# A nanobody against an aromatic surface of a TfoX domain

The surface this nanobody covers is a patch of strands and loops, rich in phenylalanine and bordered by charged side chains. It belongs to a TfoX N-terminal domain-containing protein from Gemmatimonadota. All structures and binding outcomes described here come from a structure prediction model, not from measurement.

Target sequence: MALAHRRNDAYQVVRAAILAMPLVTTKRMFGADAFFTGNRMFAFLFDEAIVLKLPETERQDVLDTRQAKPFLTPDQSAFGRWVETPILGSEAASRSIRLAAAAHALARSPQHDGPRKRRRLSRRRAVAVE

Starting nanobody: QVKLEESGGGLVQAGGSLRLSCAASERTFSIVLMAWFRQAPGAEREFVAVIMMGDDDTYYADSVKGRFTISRDNAKVTVYLQMNNLKREDTAVYFCAVLQRRRVGRRVERYDYWGQGTQVTVSS

Co-folded model of the target and the binder:
């Protein structure tokens, strides 16, 4: 695994906070840090954003309040419970850590996590992702 | 940068099965989703299936759900499409795509990379 990846304060703070959660392991996957508890990935972290799998009620809340955007399939549909949120800035980093804790808790739960039926809920196509 | 190589296409009778493969050659970029699309003659390219490369979460077009299965081998950066109970309307060129992120100036944009395609032909 390459040791050199982008190093910025927000990235390192968010990464450290996630690794401090119970029973978390990390794997460098395709240029991002992926975080697991057991065999379940619950987050992957880029230099400027984090992608998280949230409980549905919290997912809806962060989308409704525009704290996060849906993580999109190639046909511009929402990919299950996955959302994306920026990490740059102290408020964004703190929010990202809170949301990562929720994703971690979901991944720790014994709930059935079956695939959601995917429809084109978004009207946007070829939208750039920030 | 990312080079995708599809394989496994061919001619098959209706009701038959095929397994497509797509291998990605570059591992230094963030490849988080790999997907299959298809394009029939005279039609627009349509989505078939997608998989999260760090998770087994999948999503399928309604037209293939229950018949097609996408899977991955992260060590090889490869995805597969198992196509069962093939129908004449499944005839198309099948394309592998990856979704990755690249910095363009001060923005991070999602770029899709596409393979050359592999032909699947389902005979009556």

Residues are numbered sequentially along each chain, without an antibody numbering scheme. In the starting model, the binder's CDR1 and CDR2 loops lie against target Phe44, Phe71, Phe79 and their neighbors, while CDR3 reaches target Glu48, Glu84 and the loop around Pro74. Each variant is made from the incumbent, the best design so far, and compared with it.

## Contacts across the CDR loops

D57F, in CDR2, is computed to be unfavorable. Binder Asp57 forms a salt bridge with target Lys53, hydrogen-bonds to target Trp82 and rests against target Phe79. A phenyl ring can supply neither polar interaction, which may be why the variant cannot be placed reliably on the target.

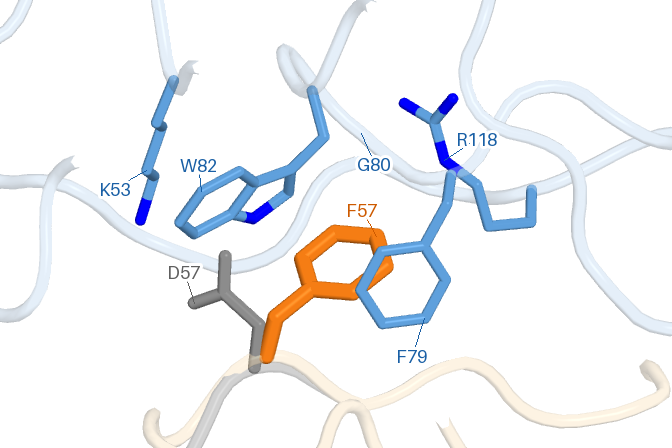
D57F is shown with the old side chain in gray, the new one in orange, and target residues including Lys53, Phe79 and Trp82 in blue. The close-ups each come from a single predicted structure, whose polar contacts are dashed; some don't hold up in repeat predictions, and the text doesn't count them.

R110S, in CDR3, comes out behind in the prediction. Binder Arg110 hydrogen-bonds to the backbone of target Leu72 and Thr73. Serine is probably too short to span that gap, and the modelled binding position becomes uncertain.

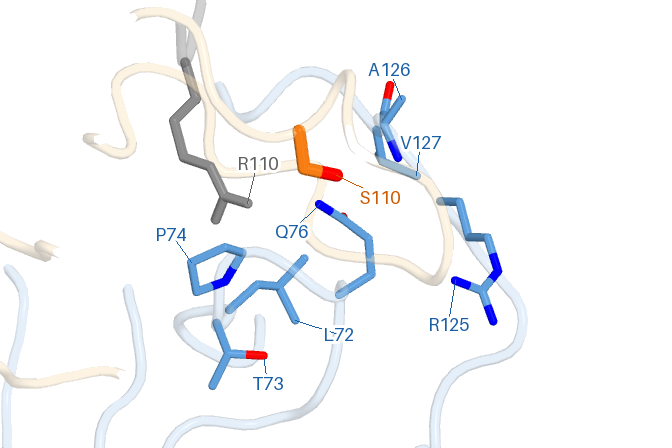
R110S is shown beside target Leu72, Thr73, Pro74 and Gln76.

S30R+G54V, spanning CDR1 and CDR2, is expected to hurt. Binder Ser30 only grazes target Phe30 and Gly31, as binder Gly54 does target Met29, Phe36 and Met41. With both enlarged, no convincing complex emerges. Crowding or lost glycine flexibility could be responsible, but the substitutions cannot be judged separately.

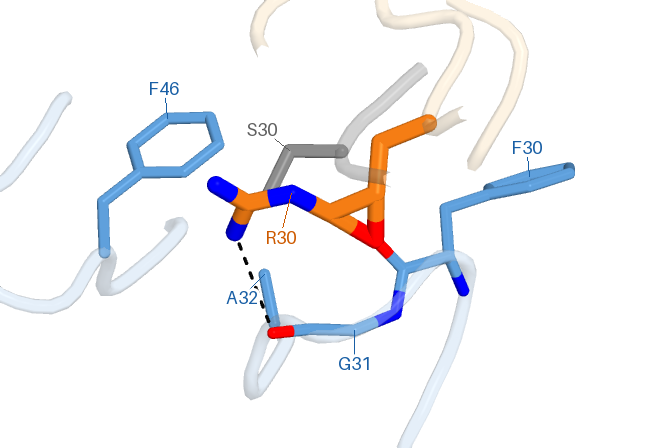
S30R is shown with target Phe30, Gly31, Ala32 and Phe46.

L33P+D57I, in the same loops, is computed to be unfavorable. Binder Leu33 normally lies against target Phe71 and Phe79, and proline could distort its loop. Isoleucine at binder position 57 removes the carboxylate that pairs with target Lys53. Either change might account for the poorly defined complex.

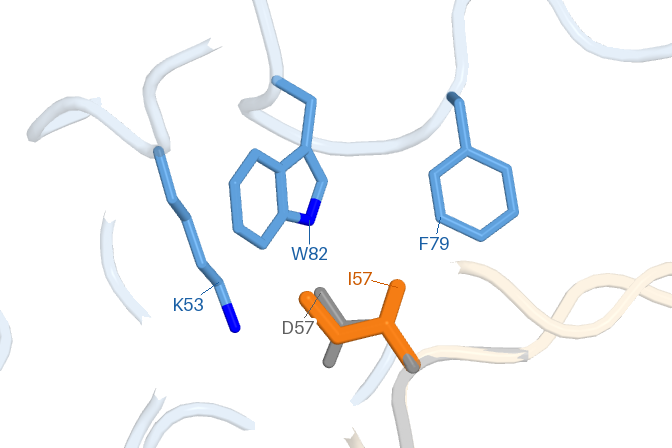
D57I is shown among target Lys53, Phe79 and Trp82.

The prediction puts R110N behind the incumbent. Asparagine can donate hydrogen bonds, yet the variant has no dependable placement. Polarity alone seems insufficient without arginine's reach toward the backbone of target Leu72 and Thr73, or perhaps its charge.

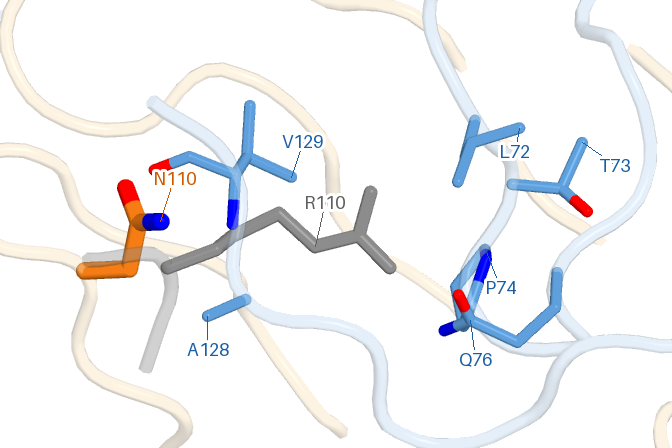
R110N is shown near target Leu72, Thr73, Pro74 and Gln76.

L33I+V108I, in CDR1 and CDR3, is expected to hurt. Binder Leu33 sits on the aromatic patch, whereas binder Val108 merely brushes target Glu48. Isoleucine branches closer to the backbone than leucine and may fit the patch poorly, although the paired changes and an uncertain pose leave the cause open. The starting design remains the incumbent.

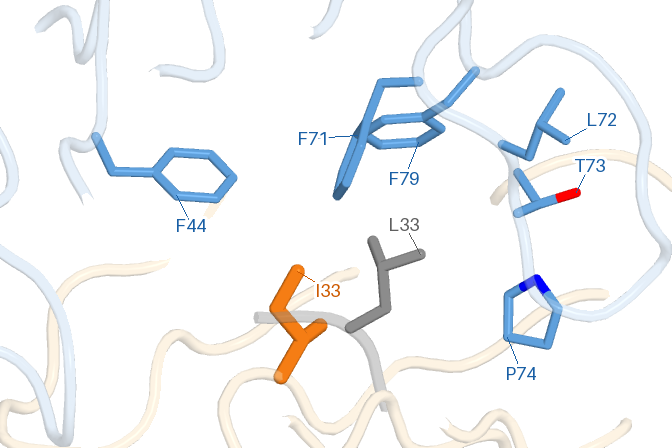
L33I is shown with target Phe44, Phe71, Thr73 and Phe79.

## CDR3 and the acidic loop

R103Q comes out far ahead in the prediction and becomes the incumbent. Binder Arg103 forms a salt bridge with target Glu48; glutamine instead lies against target Asp47 and hydrogen-bonds to it. The whole binder shifts. Its Val32 gains contact with target Phe30, its Leu33 meets target Thr73, and its Asp55 hydrogen-bonds to the backbone of target Met41. In exchange, binder Met52 leaves target Phe71, and binder Arg101 loses its salt bridge with target Glu48.

Arginine looks like the natural partner for an acidic loop, but exposed salt bridges often contribute little because water competes for both charges. The shorter, neutral amide plausibly lets the rest of the nanobody seat better.

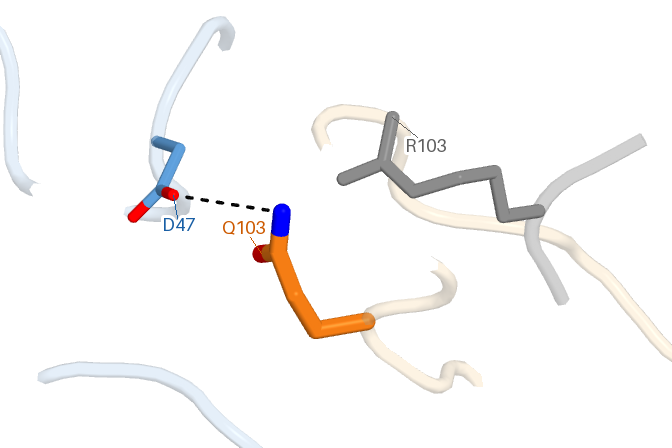
R103Q is shown next to target Asp47.

## The target loops around Pro74 and Phe30

D112I, in CDR3, is computed to be unfavorable. Binder Asp112 rests on target Pro74, while isoleucine finds no lasting partner. The pose moves, adding contacts such as binder Phe37 with target Pro74, but breaking the hydrogen bonds from binder Phe29 to target Phe30 and from binder Asp55 to target Met41. These distant losses may outweigh the gains.

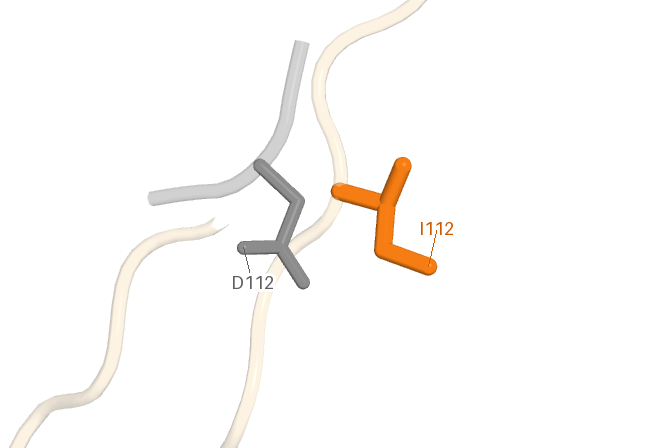
D112I is shown with no target residue close enough to be drawn.

F29D, in CDR1, falls behind in the prediction. Binder Phe29 shares a backbone-to-backbone hydrogen bond with target Phe30, whereas the aspartate only skims target Phe30 and Gly31. Binder Phe37 gains contact with target Pro74, apparently without compensating. A side chain can influence a main-chain bond, presumably through the shape of its loop.

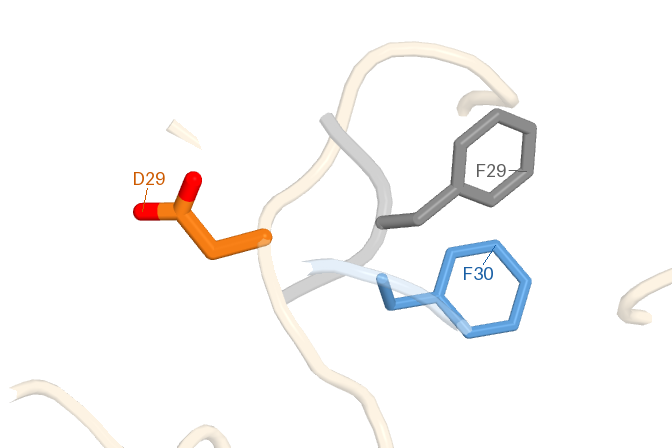
F29D is shown beside target Phe30.

L99V+D112L, both in CDR3, comes out about level in the prediction and is not kept. Binder position 99 trades target Phe71 for Pro74, and binder Leu112 makes no persistent contact. In the shifted pose, binder Phe37 and Val50 reach target Pro74, while the backbone bond to target Phe30 is among the losses. The exchanges appear to cancel.

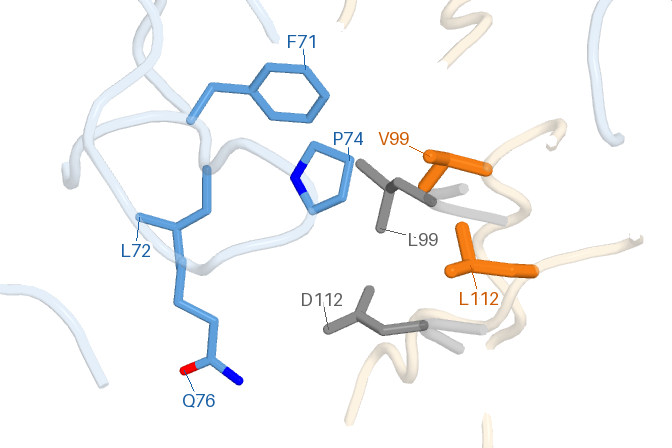
L99V+D112L is shown with target Phe71, Leu72, Pro74 and Gln76.

R110Y is expected to hurt greatly. In the incumbent, binder Arg110 lies along target Leu72 and bonds to the backbone there and at target Thr73. With tyrosine, the model finds no trustworthy arrangement. Taken with the serine and asparagine variants, this suggests that the site favors a long, flexible, positively charged donor for its backbone carbonyls.

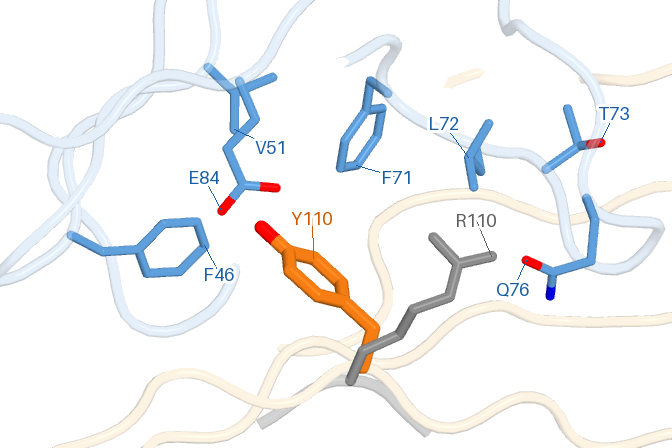
R110Y is shown with target residues including Phe71, Leu72, Thr73 and Glu84.

## The edge of the aromatic patch

R101M, in CDR3, is computed to be favorable and joins R103Q in the incumbent. Binder Arg101 touches target Phe46 and forms a salt bridge with target Glu84. Methionine gives up that bridge but contacts both target Phe46 and Phe71, and binder Gln103 gains a hydrogen bond to the backbone of target Asp47. A flexible thioether probably suits these rings because it covers them without the cost of partly burying a charge.

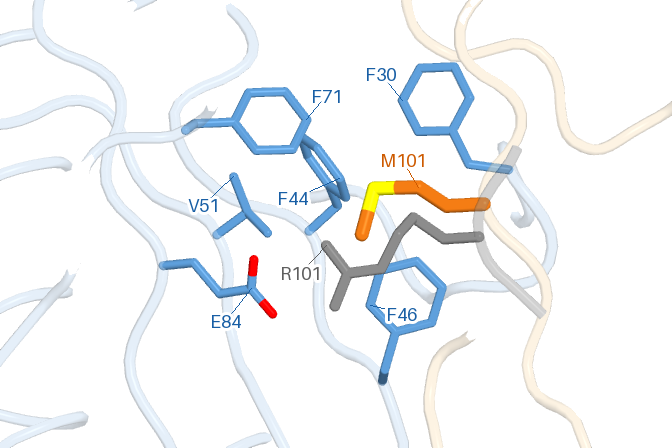
R101M is shown among target Phe30, Phe44, Phe46, Phe71 and Glu84.

## The rim of the interface

S30D, in CDR1, is expected to make little difference, and the incumbent stands. Binder Ser30 now rests against target Phe30, while aspartate makes only glancing contact with target Phe30 and Gly31. The serine contact therefore seems to contribute little.

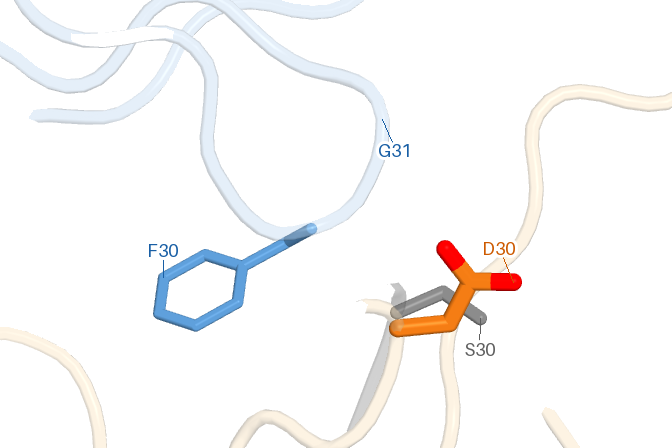
S30D is shown near target Phe30 and Gly31.

V98G, at the base of CDR3, is computed to be roughly neutral and is not retained. Valine and glycine alike scarcely reach target Pro74, consistent with a minor role in the interface. Binder Arg106 gains contact with target Glu48 without evident benefit.

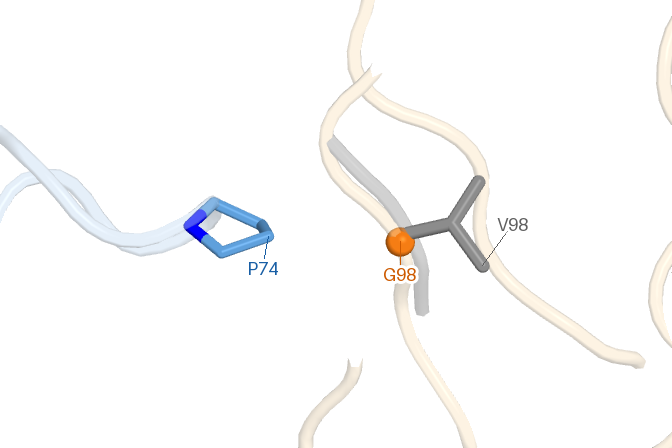
V98G is shown with target Pro74.

R107K, also in CDR3, leaves the prediction about the same and is set aside. Both side chains are positive and only brush target Glu48, so the chemistry hardly changes. Binder Arg106 again settles against that glutamate.

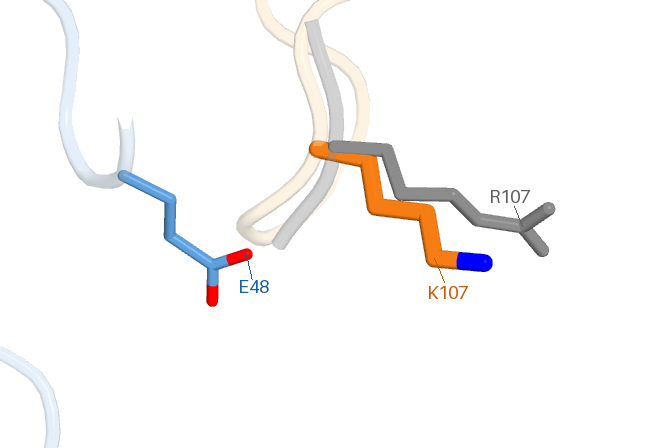
R107K is shown beside target Glu48.

The prediction places G105Q, in the same loop, level with the incumbent, which stays. Binder Gly105 lies just within reach of target Asp47, and glutamine finds no stable partner, perhaps because it faces solvent. Elsewhere, binder Met52 picks up target Phe30.

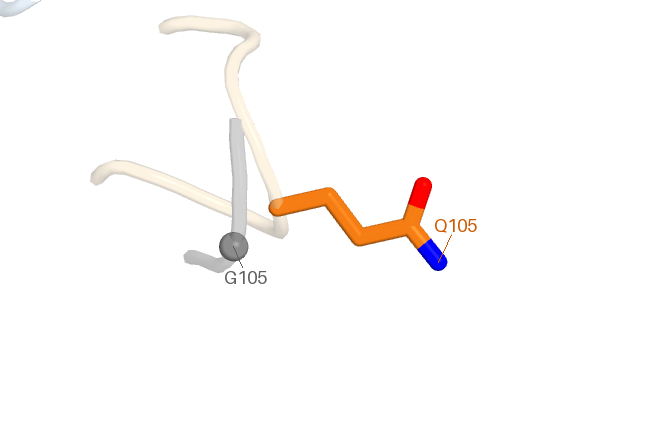
G105Q is shown without target residues, none being near enough to draw.

F29D+T58K, in CDR1 and CDR2, comes out ahead in the prediction and becomes the incumbent. Binder Asp29 here preserves the backbone hydrogen bond with target Phe30, while neither threonine nor lysine at binder position 58 holds a target contact. The contacts do not explain the gain. F29D alone is computed to be unfavorable in the earlier design lacking R101M, and T58K is never tested alone, so neither substitution can take the credit.

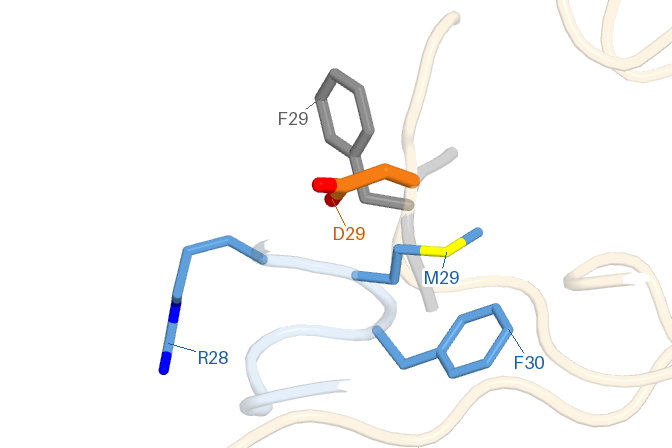
F29D is shown alongside target Arg28, Met29 and Phe30.

## The whole interface

The best design carries F29D+T58K+R101M+R103Q. It comes out far ahead of the start in the prediction, with a confidently modelled interface.

Final nanobody: QVKLEESGGGLVQAGGSLRLSCAASERTDSIVLMAWFRQAPGAEREFVAVIMMGDDDKYYADSVKGRFTISRDNAKVTVYLQMNNLKREDTAVYFCAVLQMRQVGRRVERYDYWGQGTQVTVSS

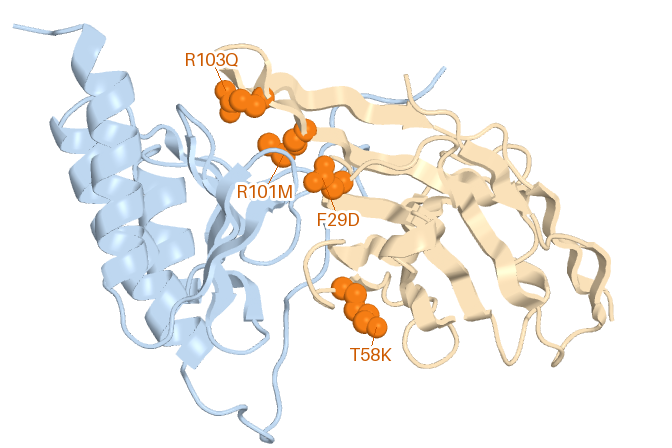
The whole final complex is shown with the target in pale blue, the binder in pale orange, and the side chains that differ from the start as orange spheres.

The predictions favor a nonpolar center on the binder. Its Val32, Leu33, Val50, Met52, Tyr59, Leu99 and Met101 together cover target Phe30, Phe44, Phe46, Phe71 and Phe79. Most of these roles are read from the modelled contacts, but binder position 101 is tested directly, and there methionine is preferred to arginine.

Around that center, the predictions favor specific polar partners: binder Asp57 for target Lys53 and Trp82, binder Arg110 for the backbone of target Leu72, and a neutral binder Gln103 for target Asp47. Binder Asp55 and the main chain at binder position 29 add hydrogen bonds to the target backbone. Binder positions 30, 98, 105 and 107 tolerate the single substitutions tried, without predicted gain.

The changes to avoid, on these predictions, are a hydrophobic side chain at binder position 57, a shorter or aromatic replacement for binder Arg110 and, less certainly, any disturbance of binder Leu33. Nor should arginine be kept merely because the target offers a nearby acid: at binder positions 101 and 103, neutral side chains are expected to bind better even at the cost of salt bridges.